# Mutating a minibinder against a Streptomyces MBF1-family protein

The target is a multiprotein-bridging factor 1 family protein from Streptomyces, possibly just one domain of it.

Target sequence: MTEEQARGLGEYIKRLRESKGRGVRELARWSGLDAEVILRLESGHARHPRLDTLSSLASALEITLVDMLAESGQTTACGVPCIAAHLRQCYGHLPESVIREVEERVHRAASENDGVQQDLPPQQT

The site is mostly helical, with a hydrophobic surface bordered by charged side chains and loops. The binder is a 63-residue, three-helix miniprotein.

Starting binder: SELLWYLAALLGENPDVSEELLDAGHEIYKHAVKENPDDEMHRDGFRFFRRQARKIRAARRAQ

Here is the predicted structure of the unmutated complex.
């Protein structure tokens, strides 16, 4: 992950946490992470965050992991067309049905965040 | 590397993905890890992808 990607991820996580009125200690408790891990992420100093860590944060912040990744760096978030074009460019041997399924799943995840998951009740441990 | 993370994340949020997507994603990740063996993000992503795929297939077998 580049410095810009790590900074974008950290800024997004911090903004989302603050919009929900949560402190870093609360988020640590809800996600099962150390507060220090969250602080390193929010400051952009975690260049190799684990997907398990991000998945736990996304769940605690009530968004999908796909949405968290899409909002963090904006590089692949230029949209689902960018993902499909990248797959065709780098993995041109893939069946077209697989590439289309990836497109559909990314669009579905984005739609779920925008239309269905506007205000979920807290789903604590 | 961002593409690979999207593939892994899709599995965690879409348990109804096709077996073809599971197989393709596995080959993509395996290829990426072989080409860049020092990239921890690729190895972490592959581990996460494989775990999610295993959960999906186990759930399908239980149905």
């Amino acid at each position: 992950m580049t410095e810009e990607q790590a900074r974008g991820l950290g800024e997004y996580i911090k903004r989302l946490r603050e919009s929900k009125g949560r402190g870093v200690r609360e988020l640590a408790r809800w996600s099962g992470l150390d507060a220090e891990v969250i602080l390193r992420l929010e400051s952009g100093h975690a260049r190799h965050p684990r997907l398990d860590t991000l998945s736990s944060l996304a769940s605690a912040l009530e968004i999908t992991l796909v949405d968290m990744l899409a909002e963090s760096g904006q590089t692949t978030a230029c949209g689902v067309p960018c993902i499909a074009a990248h797959l065709r460019q780098c993995y041109g041997h893939l069946p077209e049905s697989v590439i289309r399924e990836v497109e559909e799943r990314v669009h579905r995840a984005a739609s779920e965040n925008d239309g269905v998951q506007q205000d979920l009740p807290p789903q604590q441990t | 590397s961002e593409l690979l993370w999207y593939l892994a994340a899709l599995l965690g949020e879409n348990p109804d993905v096709s077996e073809e997507l599971l197989d393709a994603g596995h080959e993509i990740y395996k290829h990426a890890v072989k080409e860049n063996p020092d990239d921890e993000m690729h190895r972490d992503g592959f581990r996460f992808f494989r775990r999610q795929a295993r959960k999906i297939r186990a759930a399908r077998r239980a149905q």

At the outset, the binder's first helix lies across target residues including Leu65, Val66, Ile83 and Val102. The following loop meets the target's Glu101 and Arg105, the second helix reaches its Tyr91, and the third covers its Arg50 to Asp52.

All structures and binding effects here are computed estimates, still to be confirmed by experiment. Each variant is built on the baseline, the best design up to that point. Mutated residues always belong to the binder.

## 1. Aspartate in place of Glu13

Computationally, the binder carrying aspartate in place of Glu13 binds better than the baseline. Both side chains hydrogen-bond to the backbone of target Leu65 and Val66, though aspartate gives up the packing against Val66. These residues begin a helix, where exposed backbone amides suit a carboxylate, and the shorter side chain may hold that position with less flexibility to lose. Asp13 is carried forward.

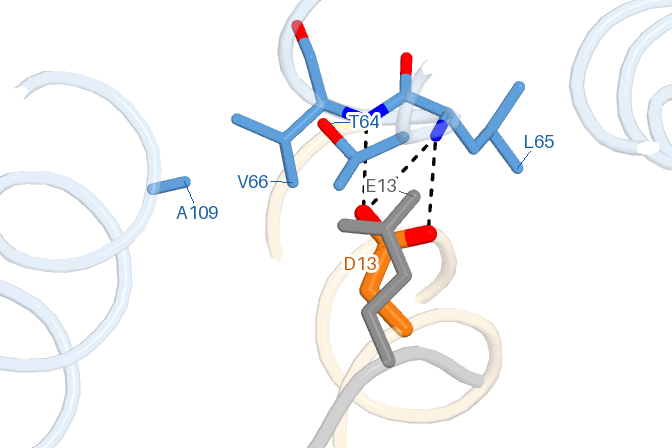
Aspartate in place of Glu13 beside target Thr64, Leu65 and Val66, with the old side chain gray, the new one orange and target residues blue. Here and below, any dashes link polar atoms that lie close in one sampled model; the description keeps to bonds found in a majority of the models.

## 2. Alanine in place of Leu21, glutamate in place of Arg47

Against the baseline, this pair is predicted to give a poorer binder. Glu47 turns a like-charge encounter with target Arg50 into a salt bridge. However, Ala21 in the second helix touches target Val98 instead of Glu101 and Val102, and binder Leu10 also loses Val102. The lost packing may outweigh the new charge pair.

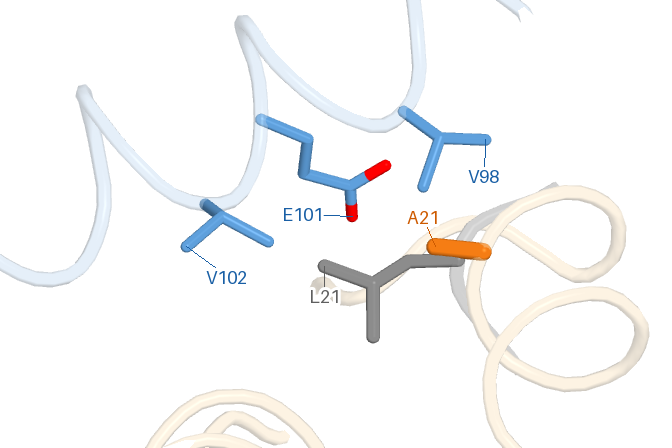
Alanine in place of Leu21, with target Val98, Glu101 and Val102.

## 3. Lysine in place of Glu2, alanine in place of Asp13

With both mutations, the binder is expected to bind more weakly than the baseline. Glu2 had hydrogen-bonded to target Gln5, and Asp13 to the backbone of target Leu65 and Val66. The variant cannot be placed reliably on the target, so its contacts are unknown. Alanine cannot make aspartate's hydrogen bonds, but the charge reversal at position 2 could also matter.

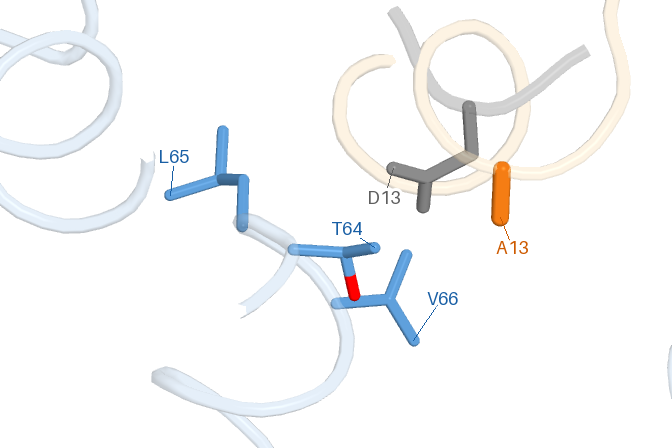
Alanine in place of Asp13, with target Thr64, Leu65 and Val66.

## 4. Histidine in place of Leu3, arginine in place of His42

In the calculation, this variant compares favorably with the baseline. Leu3 lay against target Ile83, His86, Leu87 and Tyr91. His3 keeps Ile83 and His86 and adds a hydrogen bond to the latter, suggesting that a polar ring suits this spot. Position 42 has no stable target contact before or after, although an indirect contribution remains possible. Both mutations enter the baseline.

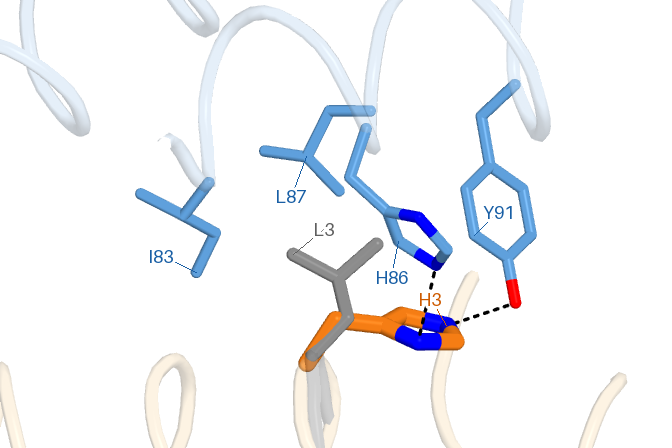
Histidine in place of Leu3, with target Ile83, His86, Leu87 and Tyr91.

## 5. Leucine in place of Asp13, threonine in place of Leu21

These mutations are predicted to leave the binder poorer than the baseline. Leu13 still touches target Leu65 but cannot accept the backbone hydrogen bonds. Thr21 gains a hydrogen bond to target Glu101 while losing Val102. Each swap plausibly mismatches its surroundings, putting a hydrocarbon by backbone amides and a hydroxyl near a nonpolar patch.

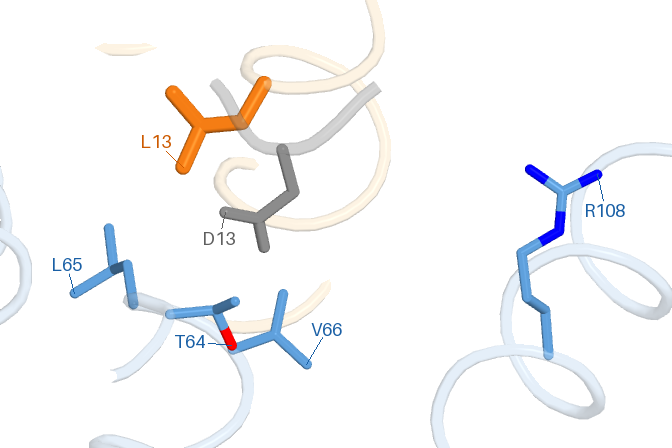
Leucine in place of Asp13, with target Thr64, Leu65 and Val66.

## 6. Phenylalanine in place of Tyr6, isoleucine in place of Ala9

Modelled binding for this pair is weaker than the baseline's. Tyr6 contacted target Val66, Leu69, Ala70 and Ile83 and hydrogen-bonded to the Ala70 backbone. Phe6, lacking the hydroxyl, rests against Val80 alone. Ile9 adds target Leu51 and Leu69 to alanine's Leu65 and Val66. Either the lost hydroxyl or the extra bulk at position 9 may displace the ring.

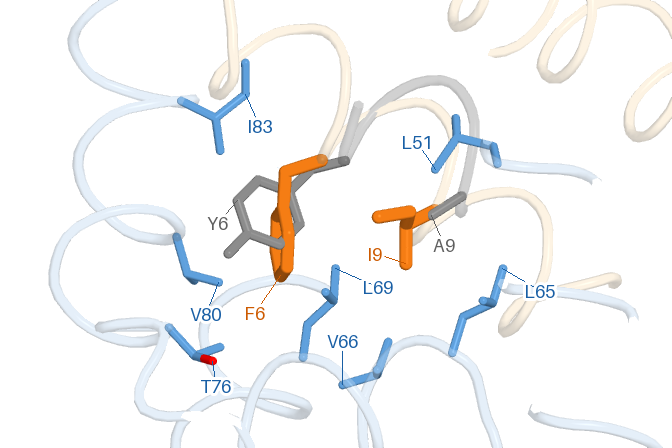
Phenylalanine in place of Tyr6 and isoleucine in place of Ala9, with target Leu51, Leu65, Val66, Leu69, Val80 and Ile83.

## 7. Glutamate in place of Asp16, lysine in place of Gly45

Computationally, this binder compares unfavorably with the baseline. In the loop, Asp16 held target Arg105 through a salt bridge and a backbone hydrogen bond, whereas Glu16 only grazes it. Lys45 meets target Leu51 more fully than glycine did, but binder Tyr6 loses its hold on Ala70. The loop may need a particular reach as well as a negative charge.

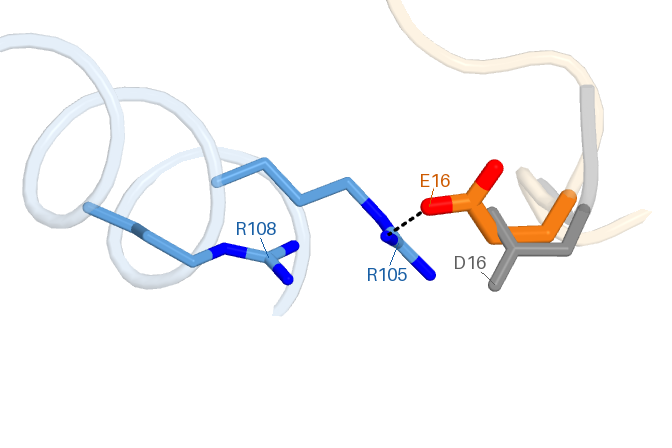
Glutamate in place of Asp16, with target Arg105 and Arg108.

## 8. Methionine in place of Tyr6, phenylalanine in place of His26

Against the baseline, the prediction for this pair is a better binder. Met6 gives up the Ala70 hydrogen bond and the Leu69 contact, keeps target Val66, Ala70 and Ile83, and reaches Thr75 and Val106. A flexible side chain may fit this hollow more easily than a ring. Position 26 stays off the interface, yet neighboring Glu27 gains a hydrogen bond to target His93, so either mutation could contribute. Both are kept.

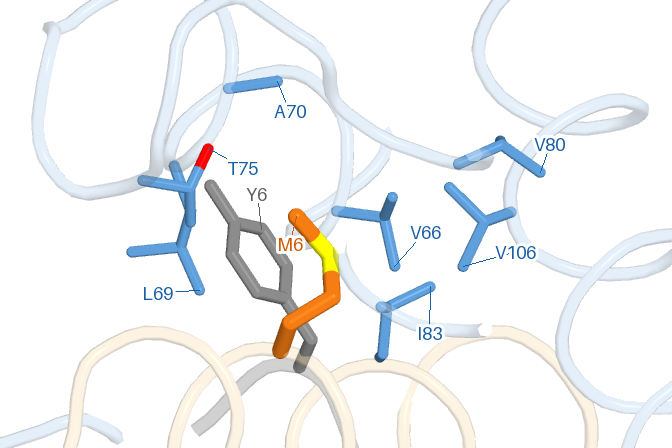
Methionine in place of Tyr6, with target Val66, Leu69, Ala70, Thr75, Ile83 and Val106.

## 9. Lysine in place of Arg51

This variant is expected to bind about as strongly as the baseline. Lysine preserves the third helix's salt bridge with target Asp52, which binder Arg47 now also joins. Either positive side chain appears adequate, and the baseline retains Arg51.

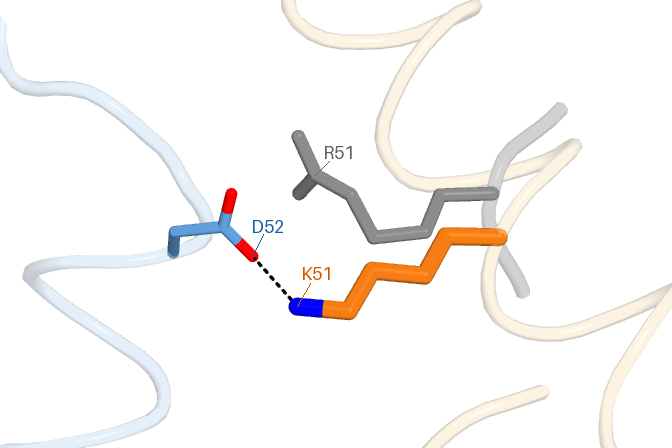
Lysine in place of Arg51, with target Asp52.

## 10. Arginine in place of Ile28, isoleucine in place of Arg47

The binder carrying these mutations has less favorable computed binding than the baseline. Ile28 sat against target Tyr91 and Leu94, and Arg28 keeps only Tyr91. Binder Glu27 also loses target His93. Ile47 removes the like charge near target Arg50 but finds no lasting partner. A charge on the nonpolar patch beside position 28 is a plausible cost.

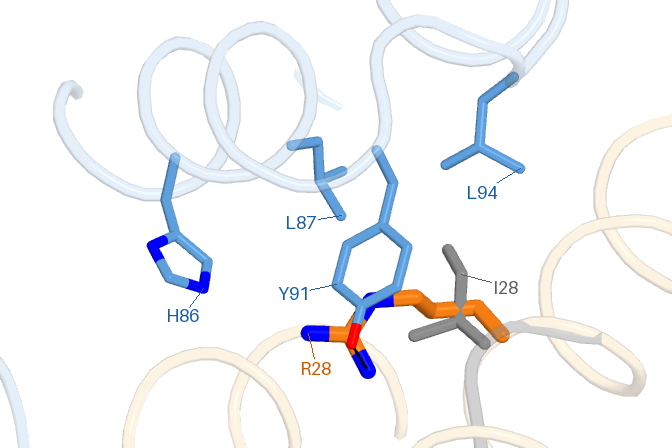
Arginine in place of Ile28, with target His86, Leu87, Tyr91 and Leu94.

## 11. Valine in place of Met6

Valine here is predicted to leave binding about level with the baseline. Of methionine's partners across the hollow, the smaller side chain keeps only target Ile83, while binder Arg47 picks up a salt bridge to target Asp52. Filling the hollow does not seem essential. Met6 stays.

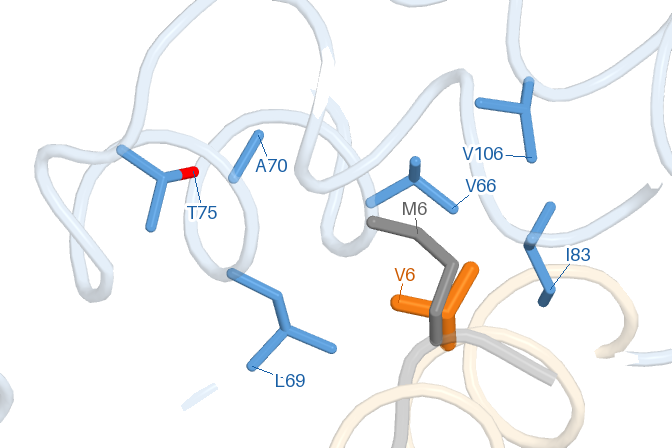
Valine in place of Met6, with target Val66, Leu69, Ala70, Thr75, Ile83 and Val106.

## 12. Valine in place of Leu10, valine in place of Gly45

Evaluated together, these mutations give weaker predicted binding than the baseline. Leu10 spanned target Val66, Val102, Arg105 and Val106, whereas Val10 reaches only Arg105. Val45 gains packing on target Leu51, but binder Asp16 loses its backbone hydrogen bond to Arg105. Valine may be too short for the pocket at position 10.

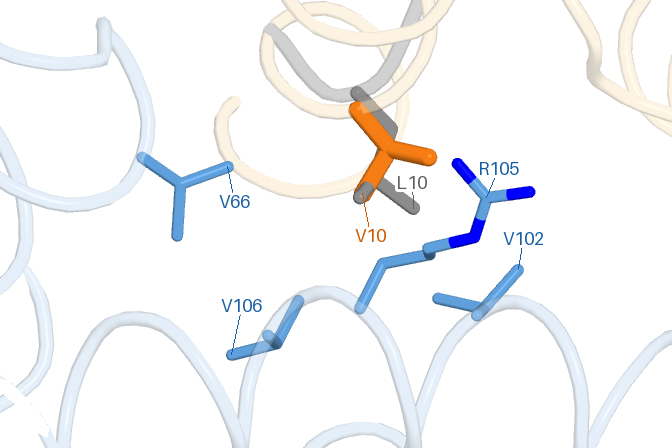
Valine in place of Leu10, with target Val66, Val102, Arg105 and Val106.

## 13. Methionine in place of Ala8, leucine in place of Glu27

Computationally, this variant binds far worse than the baseline. Ala8 only brushed target Leu51, while Glu27 lay against target His93 and hydrogen-bonded to it. No dependable bound structure emerges. Crowding at position 8 and loss of the polar contact are both possible causes.

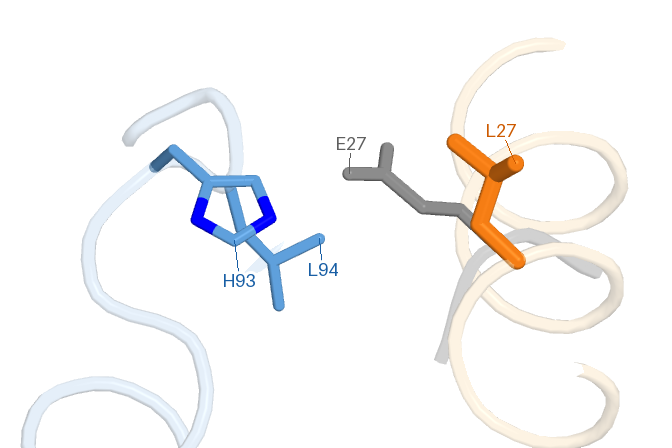
Leucine in place of Glu27, with target His93 and Leu94.

## 14. Isoleucine in place of Leu10

Against the baseline, isoleucine is predicted to make a better binder. It keeps target Val102, Arg105 and Val106 and loses Val66, so the contacts alone do not explain the gain. With leucine's volume but an earlier branch, it may fit the pocket's shape more closely. Ile10 is carried forward.

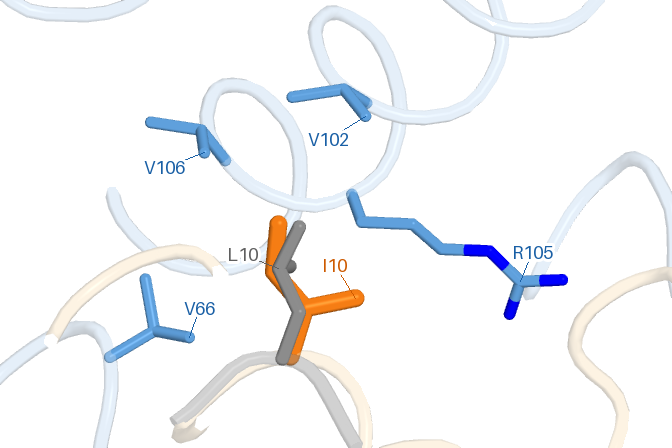
Isoleucine in place of Leu10, with target Val66, Val102, Arg105 and Val106.

## 15. Serine in place of Ile10, asparagine in place of Asp13

This pair is expected to bind much more weakly than the baseline. Small, polar Ser10 scarcely reaches the target valines that isoleucine covered. Uncharged Asn13 loses the backbone hydrogen bonds to target Leu65 and Val66, despite resembling aspartate in shape. Binder Met6 also leaves target Ala70 and Ile83, suggesting that the first helix loosens more broadly.

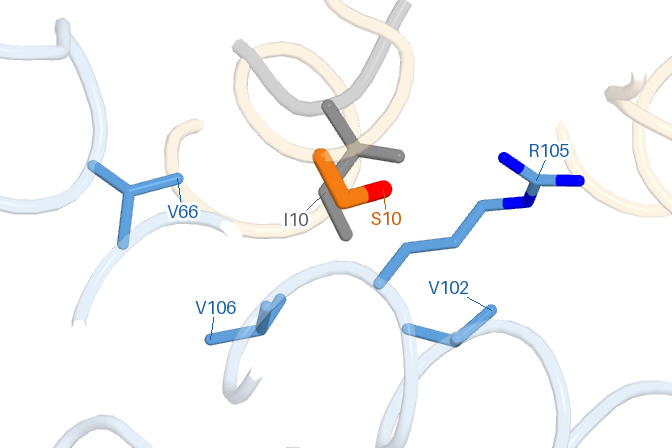
Serine in place of Ile10, with target Val66, Val102, Arg105 and Val106.

## 16. Tyrosine in place of Met6, valine in place of His31

Computed binding for this variant compares unfavorably with the baseline. Tyr6 restores the hydrogen bond to the target's Ala70 backbone but loses methionine's contact with Ile83. His31 had both packed against and hydrogen-bonded to target Tyr91, and Val31 does neither. Either loss could account for the decline.

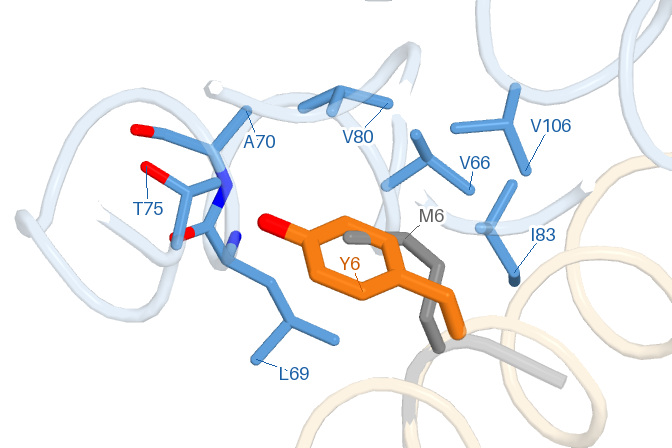
Tyrosine in place of Met6, with target Val66, Leu69, Ala70, Thr75, Ile83 and Val106.

## 17. Methionine in place of Ile10

Methionine is predicted to leave the binder poorer than the baseline. It retains target Arg105 and Val106 but loses Val102, and binder Asp13 drops its hydrogen bond to the target's Val66 backbone. Hydrophobicity alone seems insufficient here, and the unbranched chain may seat the helix less well.

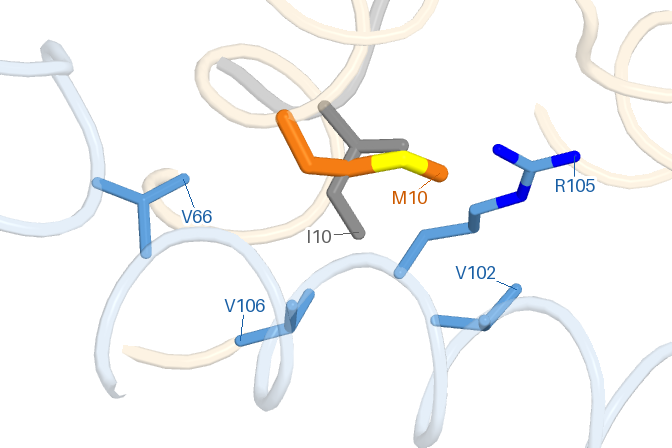
Methionine in place of Ile10, with target Val66, Val102, Arg105 and Val106.

## 18. Tryptophan in place of Arg47

In the model, this variant binds about as strongly as the baseline. Tryptophan removes the positive charge near target Arg50 and forms no persistent contact of its own. That repulsion apparently costs little, and Arg47 is retained.

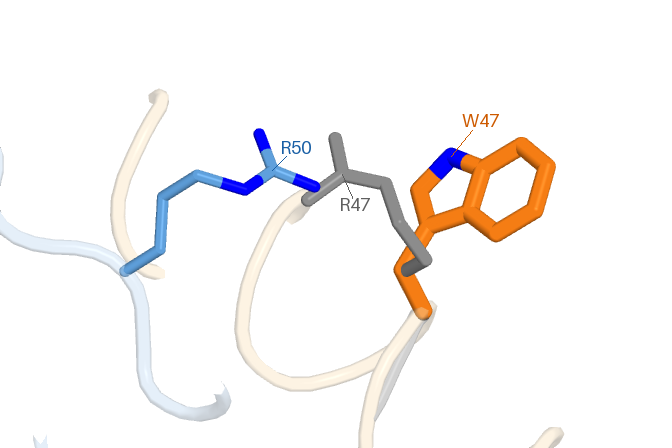
Tryptophan in place of Arg47, with target Arg50.

## The resulting design

The best design overall is variant 14, which carries His3, Met6, Ile10, Asp13, Phe26 and Arg42. It is predicted to bind far better than the starting binder, with a confidently modelled interface.

Final binder: SEHLWMLAAILGDNPDVSEELLDAGFEIYKHAVKENPDDEMRRDGFRFFRRQARKIRAARRAQ

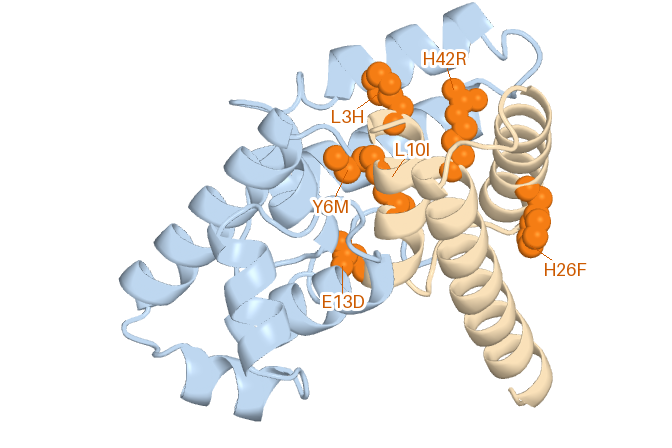
The final complex, with the target pale blue, the binder pale orange and side chains that differ from the start as orange spheres.

## What the predictions favor

The clearest preferences lie on the binder's first helix. Position 10 favors isoleucine, a branched hydrophobe large enough to meet target Val102 and Val106. Position 13 favors aspartate, a short carboxylate facing the backbone of target Leu65 and Val66. Single mutations support both choices. Position 6 accepts methionine or valine near target Ile83, and position 51 accepts arginine or lysine opposite target Asp52.

Paired mutations give more tentative support to the binder's His3 by target His86, Asp16 by Arg105, Leu21 by Val102, and Glu27, Ile28 and His31 along the target loop bearing Tyr91 and His93. Binder Trp5 and Phe48 cover target Leu51, and Ser18 hydrogen-bonds to target Glu101, but these positions were never varied.

The predictions discourage shrinking position 10 or making it polar or unbranched, removing the charge at 13, and weakening the packing at 21 or 28. Added bulk at binder positions 8, 9 or 45 appears only in variants predicted to bind worse, though always alongside another mutation. Relieving the like charge at position 47 brings no predicted gain in any variant tried.